Interviewer: Which surface of the target, a gammaproteobacterial cysteine methyltransferase, does this antibody Fv cover?

The target sequence is: MSEQHARVHAALRRIPAGRVVSYGQLAAQAGIPRGARVAVAALRSAPDDAELPWHRVLRADGRIGFPPDHPLHGEQRLRLQNEGVVVVDGRVSMSRYRADDRPANSLLLPAVDDP

The starting design is: VH: EVQLVESGGGLVQPGGSLRLSCAASGFTFKDYNMNWVRQAPGKGLEWVGEIMNEANDYTTHYAESVKGRFTISRDDSKNSLYLQMNSLKTEDTAVYYCARIFDPALDGTDSGDNSDPWGQGTTVTVSS VL: DIVMTQTPLSLSVTPGQPASISCKSSQSSQSILSGIGINWVLQKPGQSPQRLIYELSNRDSGVPDRFSGSGSGTDFTLKISRVEAEDVGVYYCMQIVETYTFGQGTKLEIK

Modelled complex:
Amino acid sequence: MSEQHARVHAALRRIPAGRVVSYGQLAAQAGIPRGARVAVAALRSAPDDAELPWHRVLRADGRIGFPPDHPLHGEQRLRLQNEGVVVVDGRVSMSRYRADDRPANSLLLPAVDDP
Amino acid sequence: EVQLVESGGGLVQPGGSLRLSCAASGFTFKDYNMNWVRQAPGKGLEWVGEIMNEANDYTTHYAESVKGRFTISRDDSKNSLYLQMNSLKTEDTAVYYCARIFDPALDGTDSGDNSDPWGQGTTVTVSS
Amino acid sequence: DIVMTQTPLSLSVTPGQPASISCKSSQSSQSILSGIGINWVLQKPGQSPQRLIYELSNRDSGVPDRFSGSGSGTDFTLKISRVEAEDVGVYYCMQIVETYTFGQGTKLEIK
């Protein structure tokens, strides 16, 4: 596994449940500008036992990156829905659910704890 | 109908330069990554490089065998893909194909067009 | 870089008999996503390459159902259940996991 792929995996593990990123955003968070291709490669080459939250990664337009009749399309949709992410016709609102590295956007996350 | 038509091939001496063009039609060109693939006489297919779509900032990638000598560019307003080949070597002799290689993670929009059209190729011969 | 190794490099088949082409990736992957990056391409004599199979096992439009792709990890297979004369050509596996790499090609001929 390359150093770049390891950085992408680490960045992906930091994306909280209920938030999503595009492949390009994931690469940027791993310190790889203009690295959408590297992010794709890192996910496709990862071992199954890496237990990466790959379902939190979407196309830049918020679409699931599998055709609608692909088994992993439904799997990704289900995992996102289980985390409270609304998926409509294979698309997620990136403006609503996109992860960022700033806490000020916590309004895009469900409340974690009651008082 | 999706079509890709290459042009600009020819005979050139080692050390020379040549520019290939590919005219695309029948799809929203700006939404797709585009590729060059070559085939030396009697040999298999070899990927040469790609230029990504506007959404991925037109990022380019090259096979190691051509890196530093070849440059891929595109003009979305003309639906055109280009390959500038410099410092040509005899081993660059090949048929050069323009190709769309669909990646569901990175290419396209709502069209549902996931096809991989290839051009008919243009021949480059590098010989003294 | 990922190397794709095909076997056999040449295959001569009696019409109506099955054929199988193996493709092995140099990069080990055990991800459930690994199949997404595997395509199969056919180049018929005198023609440009054309994709047959995308994302491991999905046939392109117009590809007969006698063609099937399968595999996991590093090992991938294209099967033709019953070879016909129109199937002659060179078959390439192709990875799109990390940029793009073709196998060496397998020439299919009719006996």

Designer: It covers a helix bearing Arg37 and Arg44, plus nearby loops around Ala46, Arg59 and Phe66. All structures and outcomes here are computed, not measured. Binder residues are marked heavy or light, and unmarked ones are the target's. Numbering runs sequentially along each chain.

Interviewer: True or false: heavy p.Ala105Tyr / light p.Gln30Tyr / light p.Val97Met would outperform the starting design.

Designer: False, it is predicted to bind far worse. In CDR-H3, heavy Tyr105 reaches beyond Tyr23 and Val40 to Arg44, Gly65 and Phe66. But light Tyr30 and its CDR-L1 neighbours lose their hydrogen bonds to Asp48, and light Met97 in CDR-L3 only grazes Ala41. Those losses may outweigh the added packing.

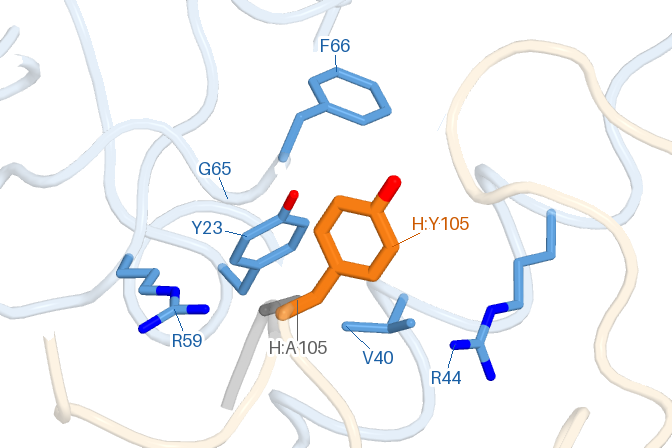
Heavy p.Ala105Tyr near Tyr23, Val40 and Phe66, with the old side chain gray, the new one orange and target residues blue. Here and below, any dashes link polar atoms that lie close in one sampled model; the discussion ignores those that don't recur across predictions.

Interviewer: Does light p.Ser31Asn / p.Glu55Phe / p.Val97Glu weaken the interaction?

Designer: No, predicted binding is essentially unaffected. Light Phe55 in CDR-L2 settles against Pro67 and His70, and light Glu97 trades Ala41 for Arg44. Light Asn31 keeps only part of serine's hydrogen bonding, so gains and losses may cancel. The starting design stays.

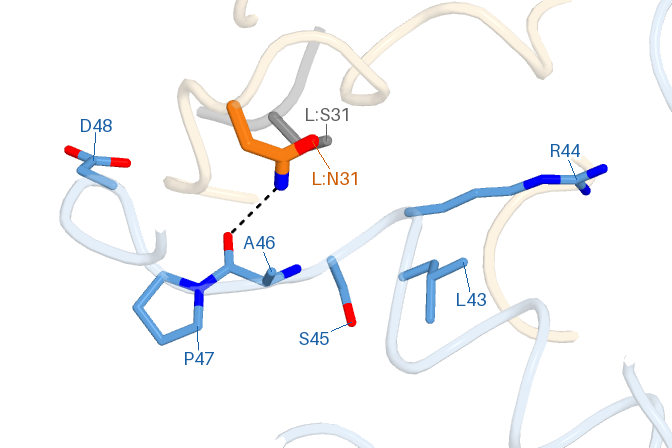
Light p.Ser31Asn beside Ala46, Pro47 and Asp48.

Interviewer: Is heavy p.Ala105Leu / light p.Ile36Thr / light p.Val97Ser a weaker or stronger partner?

Designer: Stronger, by prediction, and it becomes the current lead. Heavy Leu105 adds Arg44, Gly65 and Phe66 to alanine's contacts. In CDR-L1, light Thr36 still touches Phe66 but now hydrogen-bonds to Arg44 through both backbone and hydroxyl. Light Ser97 eases off Ala41. Fuller packing and a polar partner for arginine could both help, though neither is isolated.

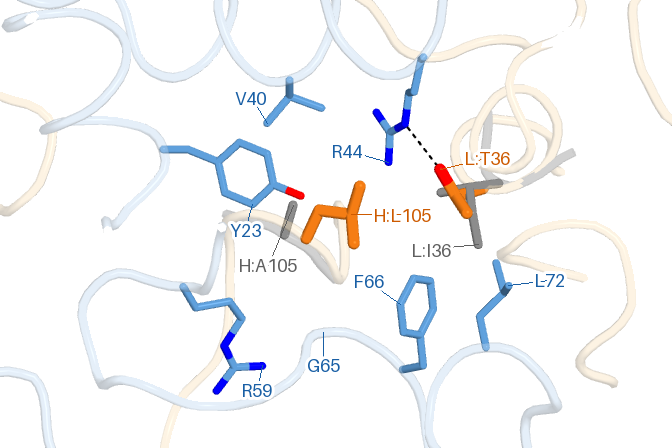
Heavy p.Ala105Leu / light p.Ile36Thr around Tyr23, Arg44 and Phe66.

Interviewer: True or false: heavy p.Asp103Ser would outperform the current lead.

Designer: False, it is expected to underperform. This CDR-H3 aspartate forms salt bridges with both Arg37 and Arg44, whereas serine only hydrogen-bonds to Arg37. A negative charge between the arginines seems important.

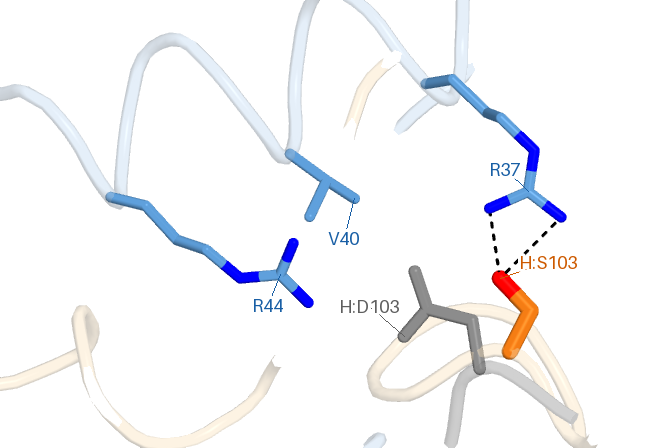
Heavy p.Asp103Ser with Arg37, Val40 and Arg44.

Interviewer: Does heavy p.Gly108Ile weaken the interaction?

Designer: No, the modelled interaction tightens, and the swap is kept. Glycine at this CDR-H3 position hardly reaches Arg59, while isoleucine lies across Arg59, Ala60 and Asp61. Heavy Asp107 switches from Arg59 to a salt bridge with Arg37, and heavy Asp110 loses both an unfavorable approach to Asp61 and a bridge to Arg63. Covering more of the loop probably helps, as may the rearranged charges.

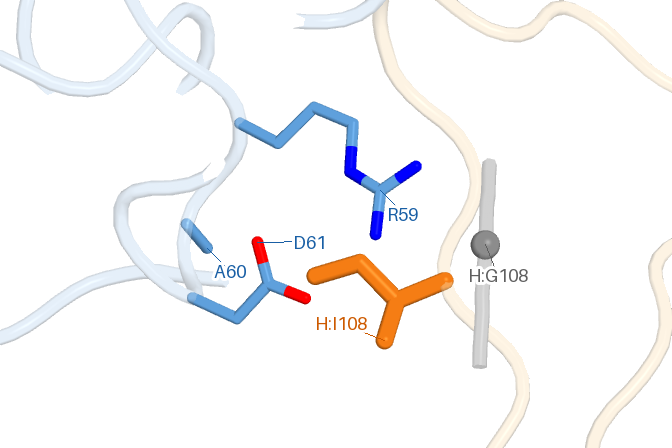
Heavy p.Gly108Ile beside Arg59, Ala60 and Asp61.

Interviewer: Is heavy p.Glu54Lys / heavy p.Thr109Gly / light p.Glu98Val a weaker or stronger partner?

Designer: Stronger, the prediction suggests, so all three carry forward. In CDR-L3, light Glu98 hydrogen-bonds to His5 and touches Val38 and Ala41; valine instead rests against Arg37 and Val38. A compact nonpolar group may suit that stretch of helix. Neither heavy position, in CDR-H2 and CDR-H3, has a lasting target contact, though indirect effects are possible.

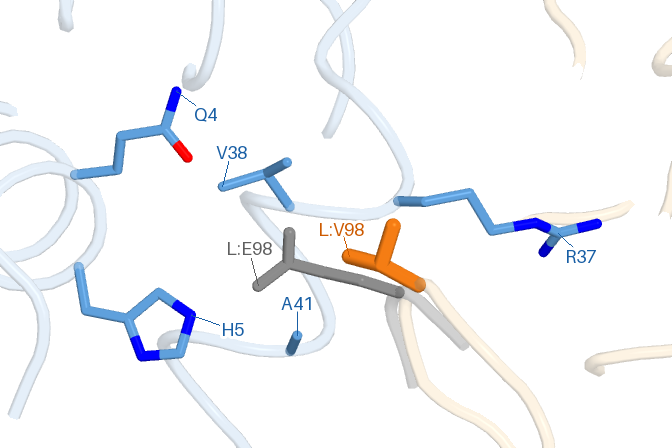
Light p.Glu98Val near His5, Arg37 and Val38.

Interviewer: True or false: heavy p.Tyr58Leu would bind better than the current lead.

Designer: False, they are predicted to tie. Either residue at this CDR-H2 position merely brushes Arg34, so the ring appears to contribute little. Tyrosine stays.

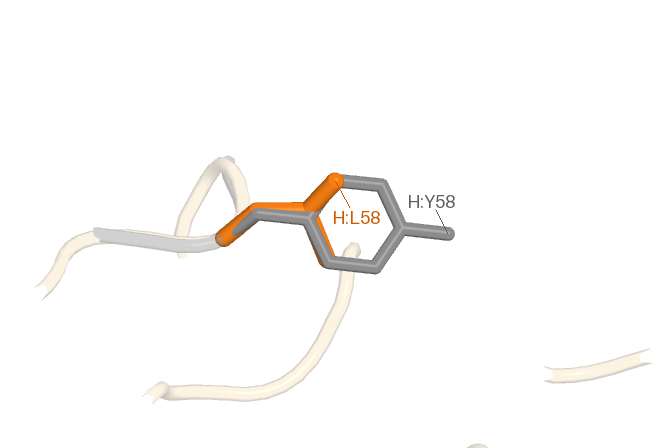
Heavy p.Tyr58Leu, with no target residue close enough to draw.

Interviewer: Does heavy p.Tyr58Leu / heavy p.Ser111Leu / light p.Ile32Pro weaken the interaction?

Designer: Yes, predicted binding weakens. Light Ile32 in CDR-L1 nestles against Trp54 and Leu72, its backbone hydrogen-bonding to Asp49. Proline, which has no amide hydrogen, loses that bond and most of the packing. Heavy Leu111 in CDR-H3 only skims the target, and heavy Leu58 is neutral alone, so proline is the likeliest cause.

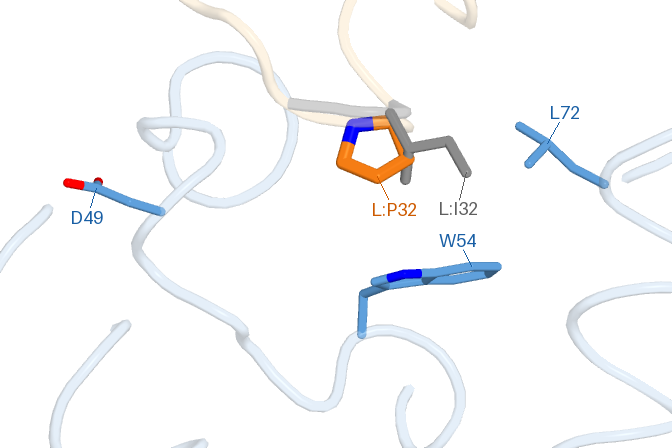
Light p.Ile32Pro with Asp49, Trp54 and Leu72.

Interviewer: Is heavy p.Glu50Gln / heavy p.Tyr58Trp / light p.Ser28Thr a weaker or stronger partner?

Designer: Weaker, as modelled. Heavy Glu50 in CDR-H2 makes a salt bridge with Arg37, which neutral glutamine reduces to a hydrogen bond. The other swaps lose only faint contacts with Arg34 and Ser45, so the missing charge is the plausible explanation.

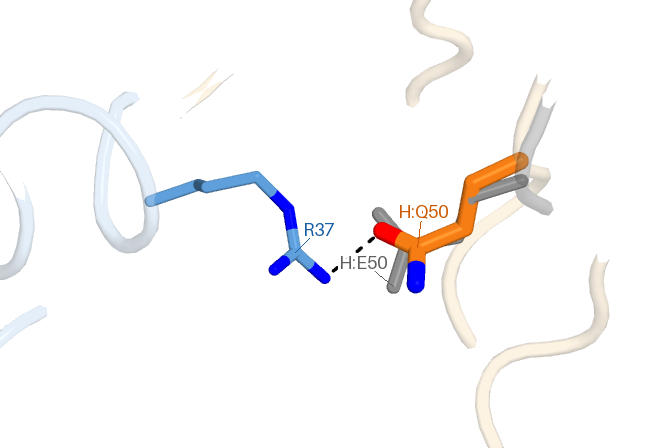
Heavy p.Glu50Gln beside Arg37.

Interviewer: True or false: heavy p.Asn33Met / p.Pro104Tyr / p.Asp107Glu would outperform the current lead.

Designer: False, it is predicted to underperform. In CDR-H3, heavy Tyr104 reaches Pro67, but heavy Glu107 exchanges aspartate's Arg37 salt bridge for a backbone hydrogen bond to Arg59. Heavy Met33 in CDR-H1, like asparagine, scarcely meets Arg37. Keeping a charge may not suffice if its placement changes.

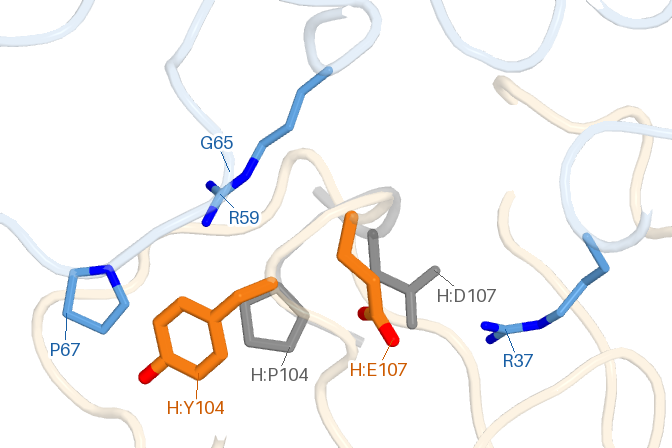
Heavy p.Pro104Tyr / p.Asp107Glu near Arg37, Arg59 and Pro67.

Interviewer: Does heavy p.Pro104Trp weaken the interaction?

Designer: Yes, the computed interaction is weaker. Proline only grazes Arg59 and Gly65, while tryptophan lies against Arg59, Phe66 and Pro67, and light Glu55 loses its Phe66 contact. The contacts don't readily explain the drop. Proline may shape the loop, which would fit the previous trial too.

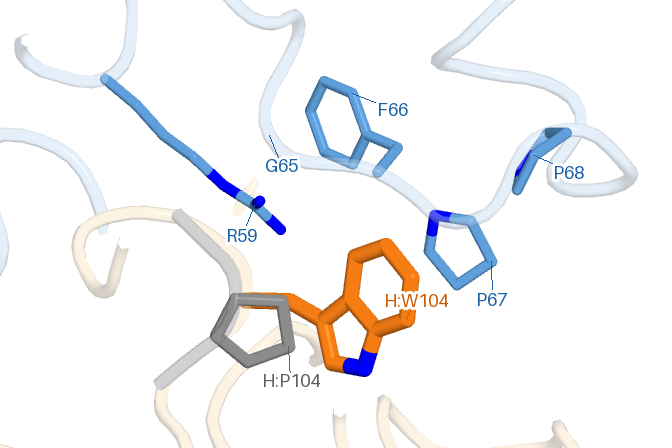
Heavy p.Pro104Trp beside Arg59, Phe66 and Pro67.

Interviewer: Is heavy p.Leu105Phe / light p.Ser29His / light p.Thr36Pro a weaker or stronger partner?

Designer: Far weaker, by prediction. Heavy Phe105 keeps leucine's contacts and adds Arg44. In CDR-L1, however, light His29 loses serine's hydrogen bonds to the Arg44 and Ala46 backbone, and light Pro36 loses threonine's bonds to Arg44. Heavy Asp107 also releases Arg37. These polar losses probably dominate.

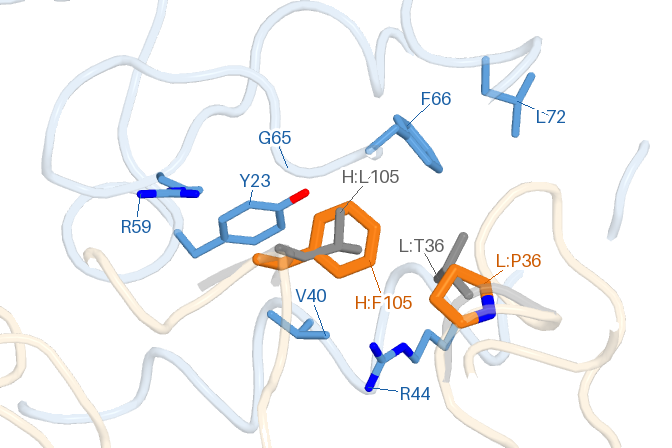
Heavy p.Leu105Phe / light p.Thr36Pro around Tyr23, Arg44 and Phe66.

Interviewer: True or false: heavy p.Met52Leu would beat the current lead.

Designer: False, it is expected to bind worse. This CDR-H2 methionine lies along Arg37, which leucine hardly reaches. A longer, flexible, unbranched side chain seems to fit the arginine better.

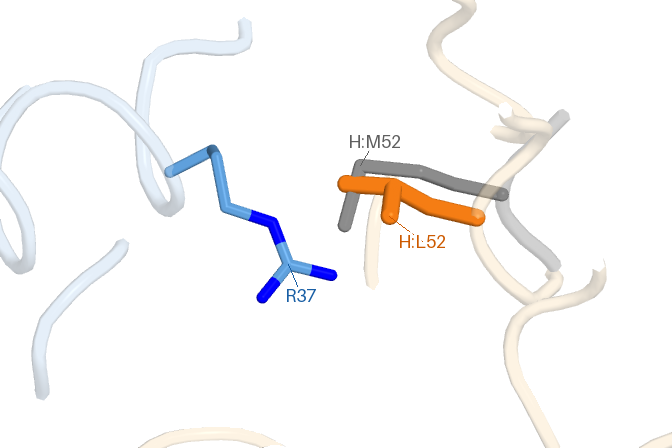
Heavy p.Met52Leu next to Arg37.

Interviewer: Does light p.Ile32Phe / p.Leu33Phe / p.Ser97Leu weaken the interaction?

Designer: Yes, predicted binding falls sharply. The CDR-L1 phenylalanines retain the packing around Leu43, Trp54 and Leu72, light Phe33 adds Phe66, and light Leu97 reaches Arg44. Yet light Ser29 loses its bond to the Arg44 backbone, heavy Met52 leaves Arg37 and heavy Ile108 leaves Ala60. Extra bulk may unsettle the fit, though no single swap can be blamed.

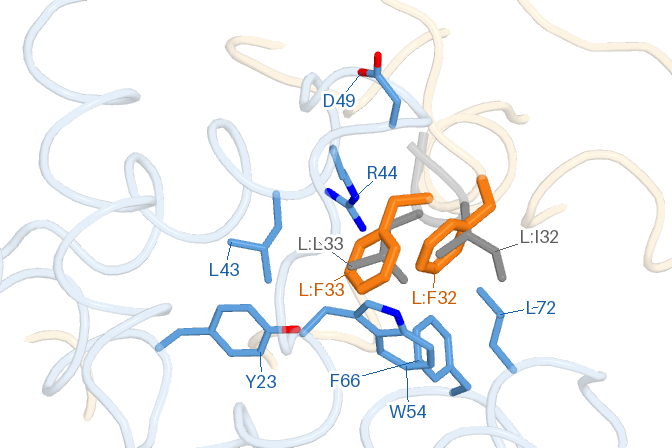
Light p.Ile32Phe / p.Leu33Phe among Leu43, Trp54, Phe66 and Leu72.

Interviewer: Is heavy p.Met52Glu / heavy p.Leu106Val / light p.Gly37Tyr a weaker or stronger partner?

Designer: Much weaker, as computed. Heavy Val106 in CDR-H3 keeps Tyr23, Ala36 and Val40 but falls short of Arg37, which heavy Glu52 only brushes. Heavy His61 and heavy Asp103 lose their hold on it too. Light Tyr37 in CDR-L1 gains packing against Arg44, apparently too little to offset uncovering Arg37.

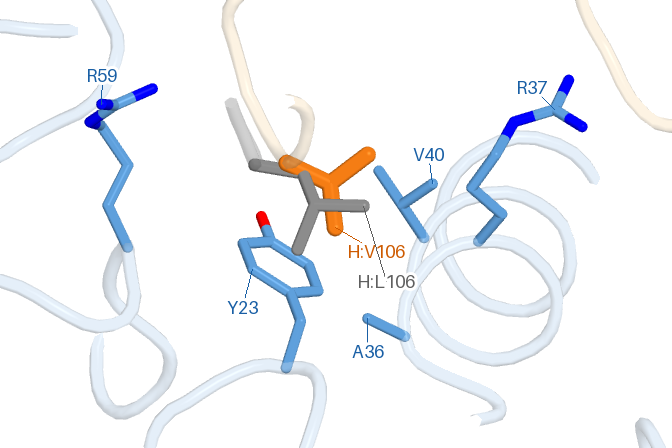
Heavy p.Leu106Val with Tyr23, Ala36, Arg37 and Val40.

Interviewer: True or false: heavy p.Leu105Tyr / light p.Glu55Thr / light p.Asn58Val would outperform the current lead.

Designer: False, it is predicted to fall far behind. Heavy Tyr105 gains Val40 and Arg44 but loses Gly65. In CDR-L2, light Thr55 trades Phe66 packing for a backbone hydrogen bond to His70, which light Val58 now touches as well as Pro67. Light Ser29 and light Gln30 lose their bonds to Ala46. Every trial with an aromatic at heavy position 105 fares badly, hinting at crowding, but each includes other swaps.

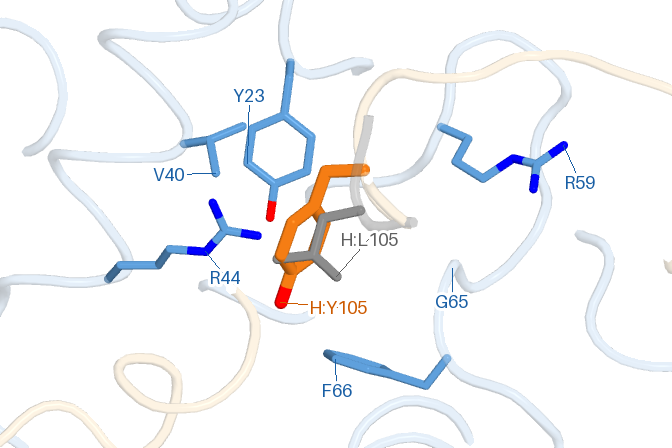
Heavy p.Leu105Tyr near Tyr23, Val40, Arg44 and Phe66.

Interviewer: Does light p.Ser29Leu / p.Gln30Gly / p.Thr36Pro weaken the interaction?

Designer: Yes, the modelled interaction weakens greatly. All three positions lose their hydrogen bonds to Arg44 or Ala46, and the binder shifts on the target. Leucine and proline lack hydroxyls, and glycine adds flexibility, so CDR-L1 probably stops acting as an anchor.

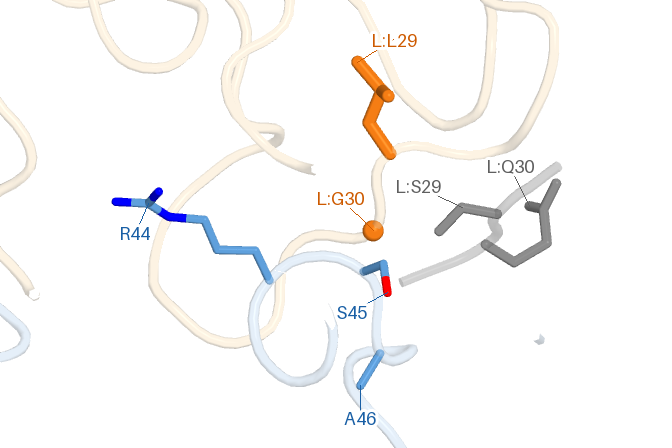
Light p.Ser29Leu / p.Gln30Gly beside Arg44, Ser45 and Ala46, with the old binder laid onto the new pose.

Interviewer: Which design is best overall?

Designer: The one carrying heavy p.Glu54Lys / p.Ala105Leu / p.Gly108Ile / p.Thr109Gly and light p.Ile36Thr / p.Val97Ser / p.Glu98Val. It is predicted to bind far better than the start, with a confidently modelled interface.

Its sequence is: VH: EVQLVESGGGLVQPGGSLRLSCAASGFTFKDYNMNWVRQAPGKGLEWVGEIMNKANDYTTHYAESVKGRFTISRDDSKNSLYLQMNSLKTEDTAVYYCARIFDPLLDIGDSGDNSDPWGQGTTVTVSS VL: DIVMTQTPLSLSVTPGQPASISCKSSQSSQSILSGTGINWVLQKPGQSPQRLIYELSNRDSGVPDRFSGSGSGTDFTLKISRVEAEDVGVYYCMQISVTYTFGQGTKLEIK

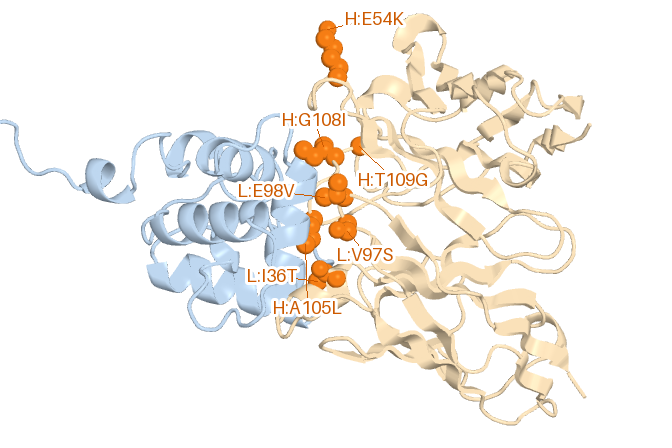
The final complex, with the target pale blue, the binder pale orange and side chains that differ from the start as orange spheres.

Interviewer: What does this target want from a binder?

Designer: The predictions favor surrounding Arg37 with acids at heavy Glu50, Asp103 and Asp107, and with nonpolar packing from heavy Met52, heavy Leu106 and light Val98. Heavy Asp103 also pairs with Arg44, while small hydroxyl residues at light Ser29 and light Thr36 hydrogen-bond around Arg44 and Ala46. Aliphatic side chains suit the remaining patches: heavy Leu105 by Tyr23 and Phe66, heavy Ile108 over Arg59 to Asp61, and light Ile32 and light Leu33 against Trp54.

They disfavor removing charge or packing around Arg37 and replacing heavy Pro104 with an aromatic. Less certainly, since those swaps come in groups, they also disfavor prolines or added bulk at the CDR-L1 contacts and aromatic rings at heavy position 105.